Editing a minibinder against a Corynebacterium DUF4365 protein

The surface this binder covers on its target, a DUF4365 domain-containing protein from Corynebacterium, brings together an acidic stretch at the start of a strand, a loop bearing a leucine, and an aromatic patch where a helix runs into the C-terminal tail. The binder is a helical miniprotein of 81 residues that meets this surface with its first two helices.

Target sequence: MLLTTNPPSAAKEDLSVAYMMQLAANHGVNFSKRDKDFIAIDGSVEFAEADLRIQLKTTAEEKYWNDSFSYYLEPKWLKKWSQNLSPTMLVILTVNSPLDDKSAHTPFFEINEDNYLVRGRAYWIRVDDIAQEHVKNSEKGKTVSLNQSNRIDDTTLNHWHEILLENFGWKEV

Starting binder: SAFIFELFNIVDELFDIADDIDDDELNDLADEIMEAFQELLKFVKSHGGGDDDDDDDEEEAELIEKLIELIEEFIELLEKH

This is the structural model for those sequences.
Amino acid sequence: MLLTTNPPSAAKEDLSVAYMMQLAANHGVNFSKRDKDFIAIDGSVEFAEADLRIQLKTTAEEKYWNDSFSYYLEPKWLKKWSQNLSPTMLVILTVNSPLDDKSAHTPFFEINEDNYLVRGRAYWIRVDDIAQEHVKNSEKGKTVSLNQSNRIDDTTLNHWHEILLENFGWKEV
Amino acid sequence: SAFIFELFNIVDELFDIADDIDDDELNDLADEIMEAFQELLKFVKSHGGGDDDDDDDEEEAELIEKLIELIEEFIELLEKH
Repeated sequence: MLLTTNPPSAAKEDLSVAYMMQLAANHGVNFSKRDKDFIAIDGSVEFAEADLRIQLKTTAEEKYWNDSFSYYLEPKWLKKWSQNLSPTMLVILTVNSPLDDKSAHTPFFEINEDNYLVRGRAYWIRVDDIAQEHVKNSEKGKTVSLNQSNRIDDTTLNHWHEILLENFGWKEV
Repeated sequence: SAFIFELFNIVDELFDIADDIDDDELNDLADEIMEAFQELLKFVKSHGGGDDDDDDDEEEAELIEKLIELIEEFIELLEKH
């Protein structure tokens, strides 16, 4: 690549942040990026009532082509997530081709006259509640399964808002 | 009510401060605040939905008072830094 100076890991992080900003913008809410890994949070979706916490991951291309896959949650993440008072979502973005492979027949990103297109599948799972239960009886990691029911779609942010409200005991009459 | 969100936003900021300073006494007090908030939140989720029981209202007030006292103690300790 004649122009590239970013390592592939930095490019993947930027892609995940751009995805979250686009998703949030589509619903009229803000996503704020946080660059501090020590709290195991990459950012927040800023709802009016409180922030919902987001951990971002972009995975290898082989997971894009599968209808389901396993993902390992590290012990240090589980420990930190178990202490979060606000709901925390792990968001995993899979892409159809390597980010550094510009020769791919079907590239992950296209620009045409009317559109730009990212070939990715995004998945989510709530990890604060999983972590709270898991750390009661284990100091090891945990493997979770992600499938089509975990796909992010147009309804997902509304669902996350409902989770936020329920987490803080908010009840509508 | 919106009160629980206001409390959360306060304690979340205190946790950020404790993490930045990384002092043992502040971190211990932040842990006590976290536990007190979790106890209040658990009580609110199990008892607060439209219940007219006066004992529940008094217990909620005691949990809130405990949390506020811990927050005040945190602020006092912070001022020594």

All structures and binding outcomes here are computed predictions, and none comes from an experiment. Each candidate edits the binder and is compared with the parent sequence, the best design up to that point.

Candidate 1. Our calculations indicate that F5K strongly disfavors complex formation. Binder Phe5, on helix 1, nestles among the target's Glu49, Ala50, Leu165, Phe168 and Trp170. With lysine there, no reliable complex emerges, probably because a charged chain is a poor substitute for a ring in this largely nonpolar site.

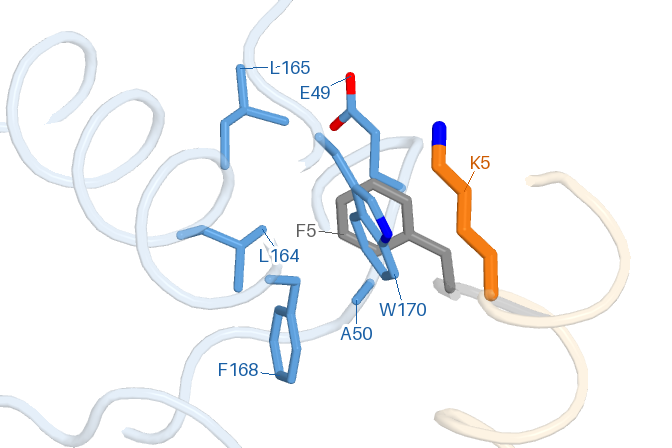
F5K beside target Glu49, Phe168 and Trp170, with the old side chain in gray, the new one in orange and target residues in blue. Throughout, dashed lines are the polar contacts of just the one model drawn; a bond that most other predictions lack is treated as absent in the text.

Candidate 2. Incorporating A2V is predicted to leave affinity about the same. Binder Ala2, in the N-terminal loop, only grazes target Trp170. Valine rests against that ring, but the added contact brings no clear benefit and the edit is not kept.

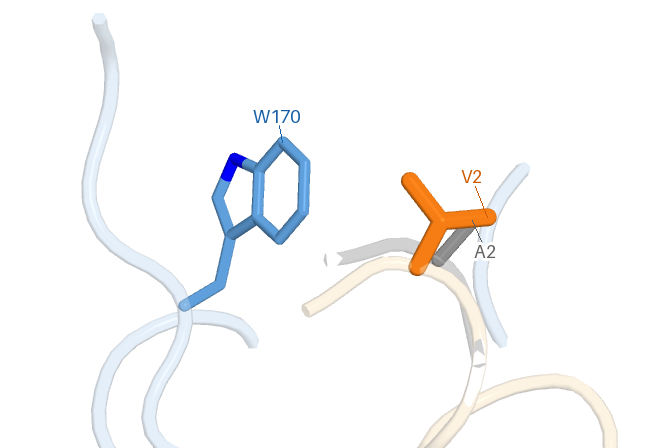
A2V beside target Trp170.

Candidate 3. There is reason to expect that F5R+F8Y makes binding much weaker. Binder Phe8 lies a helical turn from Phe5 and touches target Ala50, Leu85, Ser86 and Phe168. The variant cannot be placed with confidence. Another charge at position 5 could account for that, so the tyrosine cannot be judged separately.

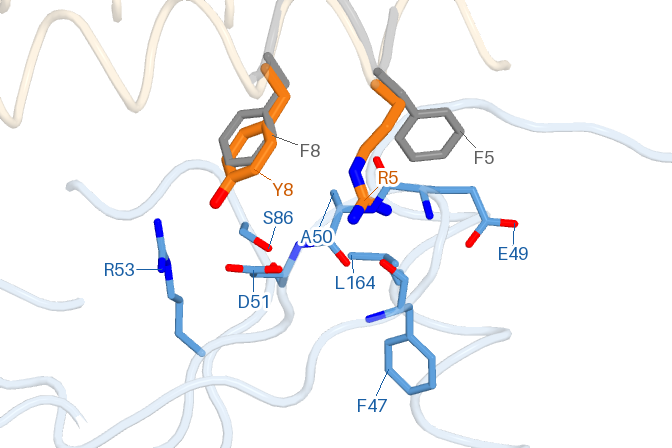
F5R+F8Y overlaid on the parent's pose, near target Glu49, Ala50, Asp51 and Ser86.

Candidate 4. The binder bearing A2F+D20Q+L41W is predicted to engage the target far less tightly than the parent sequence does. Binder Leu41, on helix 2, leans on target Phe168, whereas Ala2 is peripheral and Asp20 has no lasting contact. The larger rings may crowd the interface, but without a dependable bound structure the cause stays open.

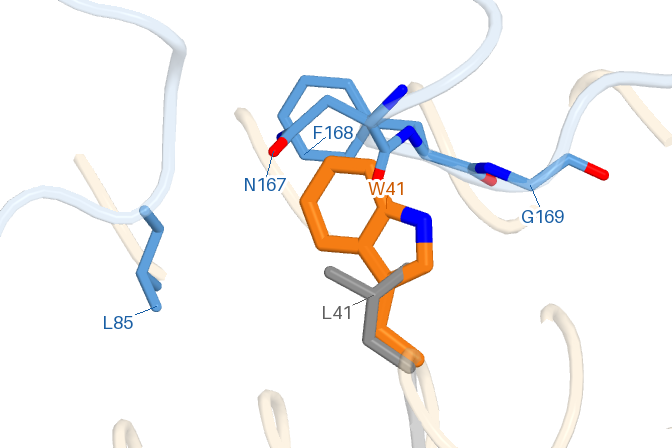
L41W overlaid on the parent's pose, near target Leu85, Asn167 and Phe168.

Candidate 5. When introduced into this binder, M34A+F37M+Q38E severely impairs predicted binding. All three positions are on helix 2: Met34 meets target Gln83, Phe37 spans target Leu85 and Phe168, and Gln38 also touches that leucine. No convincing complex remains, plausibly because the edits thin out this packing and put a charge beside a nonpolar side chain.

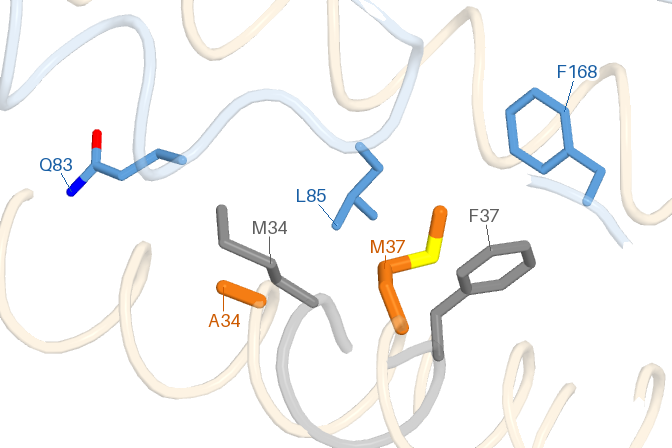
M34A and F37M with target Gln83, Leu85 and Phe168.

Candidate 6. Benchmarked against the parent sequence, the L41R+K45R variant ranks higher for predicted binding. Binder Arg41 trades leucine's contact with target Phe168 for packing against Leu85 and Asn167, hydrogen bonding to Asn167 and the Leu85 backbone. Where binder Lys45 only brushed the surface, Arg45 forms a salt bridge and a backbone hydrogen bond with target Glu166 and lies against Asn167. Binder Val44 also gains contact with target Gly169. Arginine's reach and hydrogen bond donors seem to suit this polar rim, and both edits are carried forward.

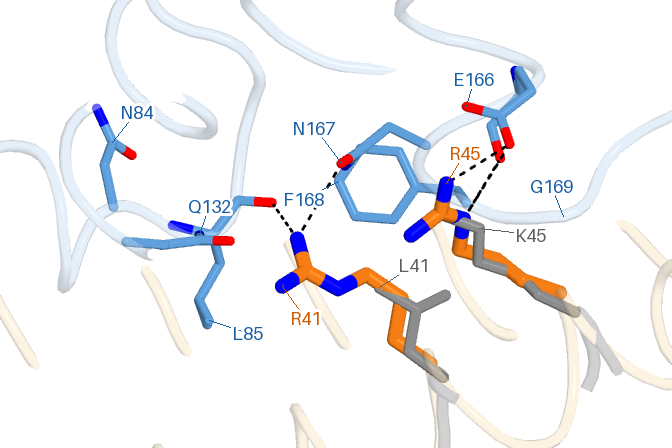
L41R+K45R with target Leu85, Glu166, Asn167 and Phe168.

Candidate 7. Our calculations indicate that F5Y+F15Y+V44Q strongly disfavors complex formation. In the parent, Phe5 occupies the target's aromatic patch, Phe15 touches target Leu85, and Val44 covers target Gly169. Each edit adds a polar group to a nonpolar contact, which may be why the variant finds no settled position.

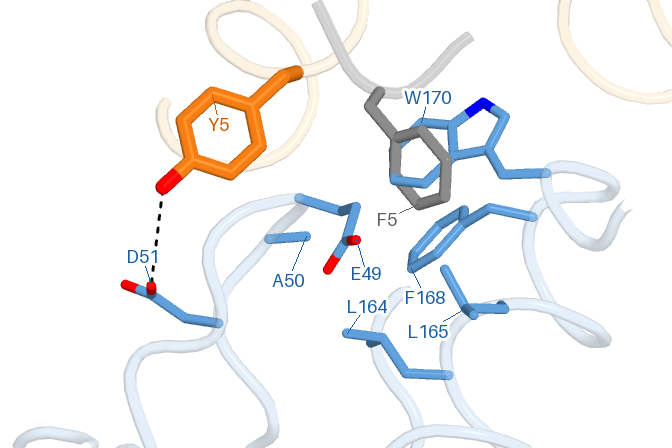
F5Y among target Glu49, Leu165, Phe168 and Trp170.

Candidate 8. Incorporating G48V is predicted to boost affinity. Binder Gly48, in the loop after helix 2, hardly reaches target Gly169, while valine lies against both Gly169 and Lys171. A side chain here apparently extends the interface along the target's tail. Val48 joins the parent sequence.

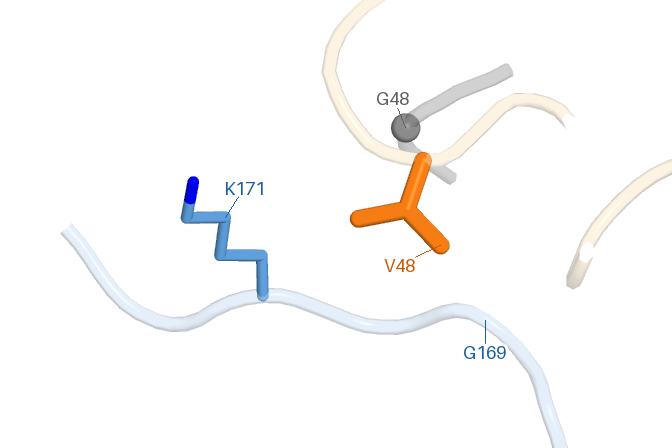
G48V beside target Gly169 and Lys171.

Candidate 9. There is reason to expect that F5H makes binding far weaker. Binder Phe5's contacts with target Glu49, Leu165, Phe168 and Trp170 give way to an uncertain placement. Histidine is aromatic but smaller and more polar, which suggests that a ring alone is not enough here.

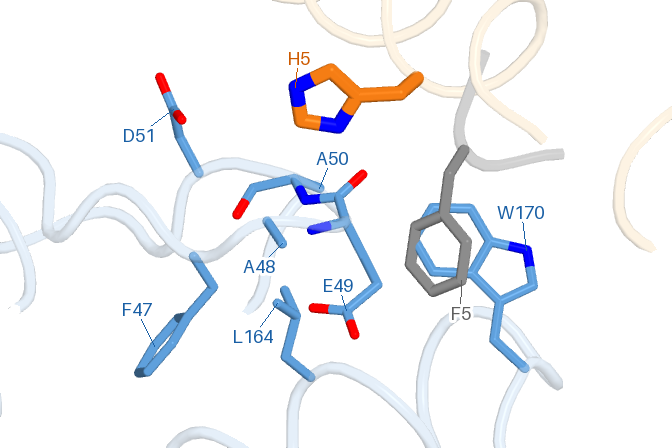
F5H near target Glu49, Ala50 and Trp170.

Candidate 10. The binder bearing F8R+D12F+V48Q is modelled as engaging the target much less tightly than the parent sequence does. The edits remove the central Phe8 ring, the salt bridges from binder Asp12 to target Lys36 and Arg53, and the newly added valine. No trustworthy complex results, and any of these losses could contribute.

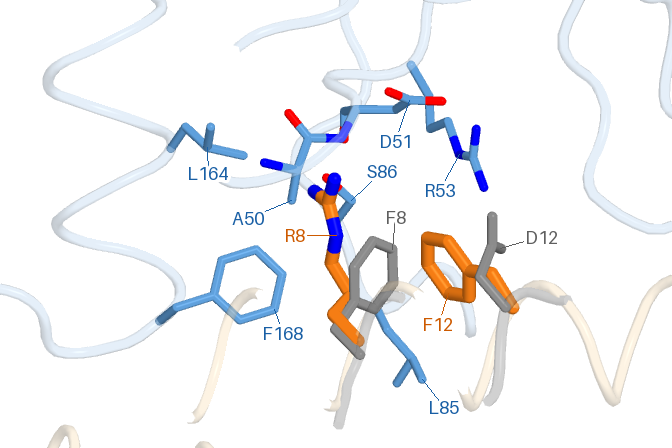
F8R and D12F overlaid on the parent's pose, near target Asp51, Arg53, Leu85 and Phe168.

Candidate 11. Introduced on its own, D12Q sharply impairs predicted binding. Neutral glutamine cannot reproduce the salt bridges from this helix 1 position to target Lys36 and Arg53, and the binder no longer docks convincingly. This parent appears to depend on that charge pairing.

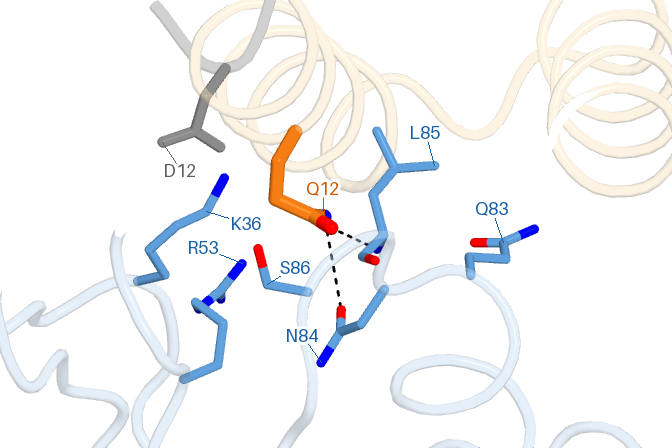
D12Q with target Lys36, Arg53 and Leu85.

Candidate 12. Against the parent sequence, the F15T+F37E+Q38Y variant ranks far lower for predicted binding. All three original residues touch target Leu85, with binder Phe15 also reaching target Phe38 and binder Phe37 reaching target Phe168. The variant has no well-defined placement. Losing two rings and adding a charge probably disrupts the nonpolar cover over the leucine.

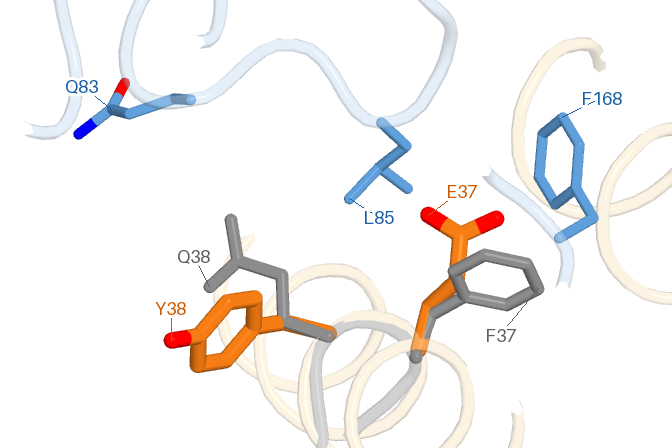
F37E and Q38Y overlaid on the parent's pose, near target Gln83, Leu85 and Phe168.

Candidate 13. Our calculations indicate that N9H+D56Q+D57E favors complex formation. Binder His9, on helix 1, keeps asparagine's hydrogen bond to the backbone of target Glu49 and adds packing against Ala50. Positions 56 and 57, on helix 3, make no stable target contact, so histidine is the likeliest contributor, though it is not tested alone. Elsewhere, binder Arg45 settles against target Glu166, binder Phe5 loses target Leu165, and binder Asp12 now sits near the like charge of target Asp51. All three edits are kept.

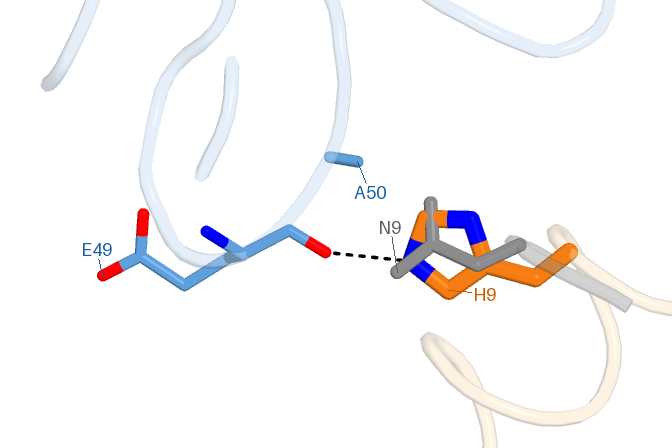
N9H beside target Glu49 and Ala50.

Candidate 14. Incorporating A2R+F8Y+D12Q is expected to raise affinity. Binder Arg2 retains contact with target Trp170 and adds a salt bridge to Glu49. Binder Tyr8 preserves most of phenylalanine's packing and hydrogen bonds to target Asp51. Binder Gln12 gives up the bridges to target Lys36 and Arg53 and merely skims Leu85, but the like-charge pairing with Asp51 is gone too.

Binder Asp16, Asp19 and Met34 lose contacts, while Arg41 gains target Phe168 and Val48 gains target Trp170. D12Q was very costly alone in an earlier parent, so the new polar bonds, perhaps helped by His9, may make the old bridges dispensable. The three edits go forward together.

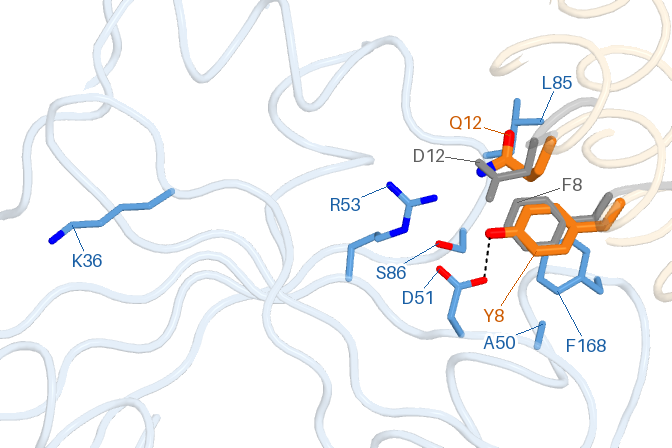
F8Y and D12Q with target Lys36, Asp51, Arg53 and Leu85.

Candidate 15. There is reason to expect that E25D makes binding neither appreciably stronger nor weaker. This helix 2 position keeps its charge and has no persistent target contact with either side chain. The parent sequence stays as it is.

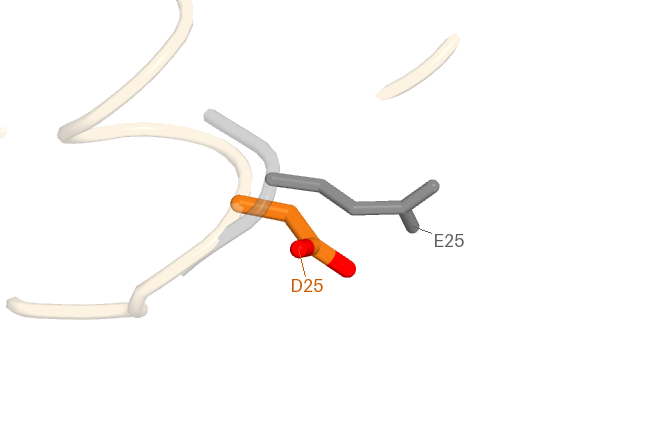
E25D, with no target residue close enough to draw.

Candidate 16. The binder bearing I4M+Q38F is predicted to engage the target less tightly than the parent sequence does. Binder Met4 touches target Phe168 as isoleucine did, and binder Phe38 spreads beyond target Leu85 to Gln83, Asn84 and Gln132. Binder Phe5 and Val11 gain contacts as well, but Arg41 loses target Phe168 and Val48 loses target Trp170. Those losses may outweigh the gains, though the contacts give no clear explanation.

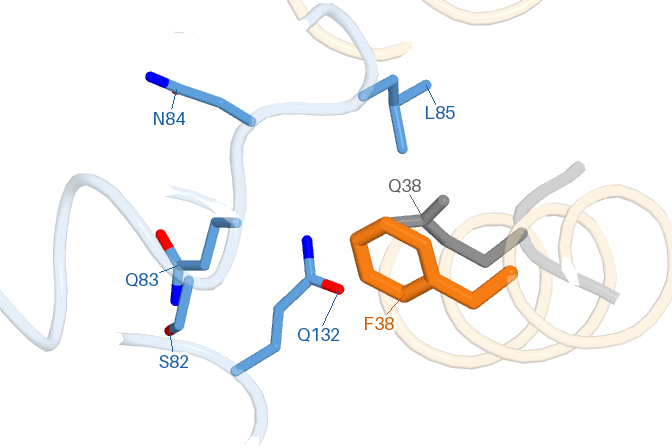
Q38F with target Gln83, Asn84, Leu85 and Gln132.

Candidate 17. When introduced into this binder, V48A+I75L impairs computed binding. Binder Val48 reaches target Gly169, Trp170 and Lys171, whereas alanine reaches only Gly169. Binder Phe15 also slips off target Leu85. Position 75, on helix 3, has no steady partner on the target either way, so the shorter side chain at 48 is the more likely cause.

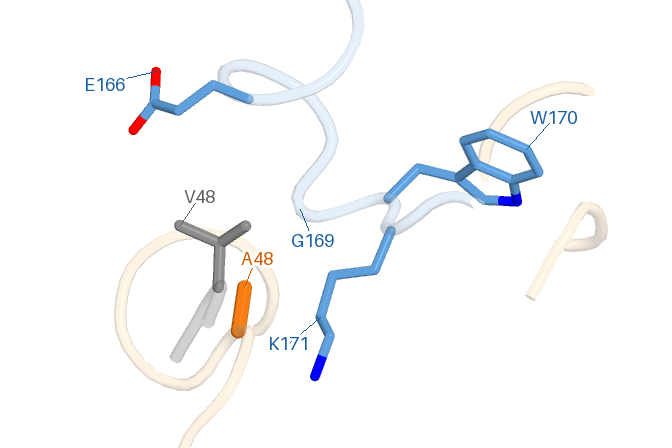
V48A near target Gly169, Trp170 and Lys171.

Candidate 18. Benchmarked against the parent sequence, the D19E variant ranks about equally for predicted binding. Neither acid holds a target contact from this helix 1 position. Binder Met34 gains contact with target Leu85 as binder Phe15 loses it, and the edit is not adopted.

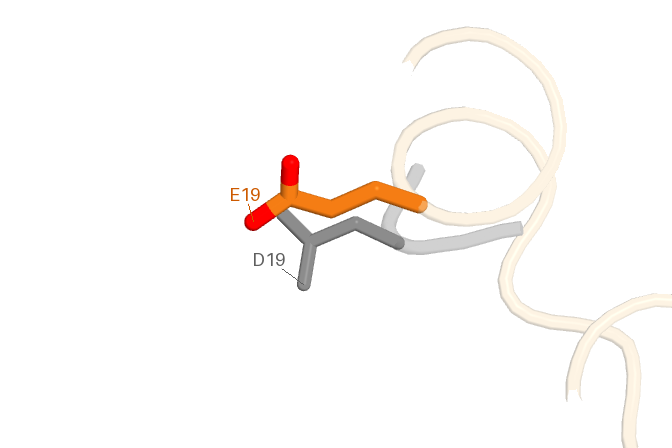
D19E, with no target residue near enough to show.

The best design overall is candidate 14, which carries A2R+F8Y+N9H+D12Q+L41R+K45R+G48V+D56Q+D57E. Its predicted binding is far better than that of the starting binder, and its interface is modelled with confidence.

Final binder: SRFIFELYHIVQELFDIADDIDDDELNDLADEIMEAFQELRKFVRSHVGGDDDDDQEEEEAELIEKLIELIEEFIELLEKH

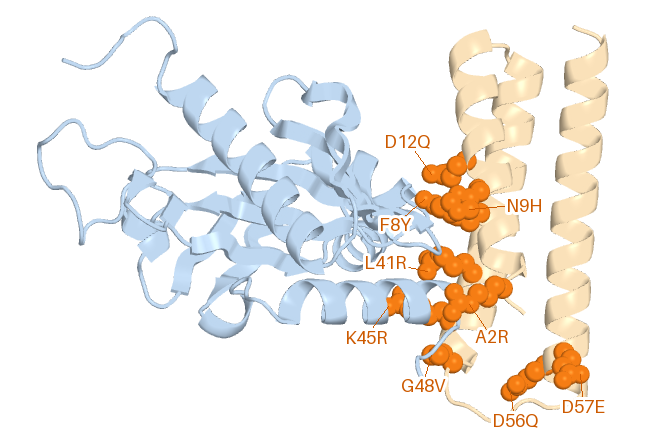
The final complex, with the target in pale blue, the binder in pale orange and side chains that differ from the start as orange spheres.

For this target, the predictions favor a nonpolar core over its Leu85, Phe168 and Trp170, supplied by binder Ile4, Phe5, Phe15, Phe37 and the ring at position 8, with Gln38 alongside. The evidence is clearest for phenylalanine at 5, where lysine and histidine each cause a large predicted loss alone. Valine at binder position 48 extends the packing onto the target's tail and is the only gain isolated to one edit.

Around that core, the predictions favor polar partners for the rim, although these arrived in groups. Binder Arg2, Tyr8 and His9 address the target's Glu49 to Asp51. Binder Arg41 hydrogen bonds to target Asn167, and binder Arg45 pairs with target Asp129 and Glu166 despite the nearby Arg126.

The predictions argue against charged or more polar residues at position 5, against stripping the packing around Phe37, and against removing the Asp12 salt bridges without new interactions elsewhere. Conservative swaps away from the interface change little, and a bulkier side chain that touches more of the target does not necessarily improve predicted binding.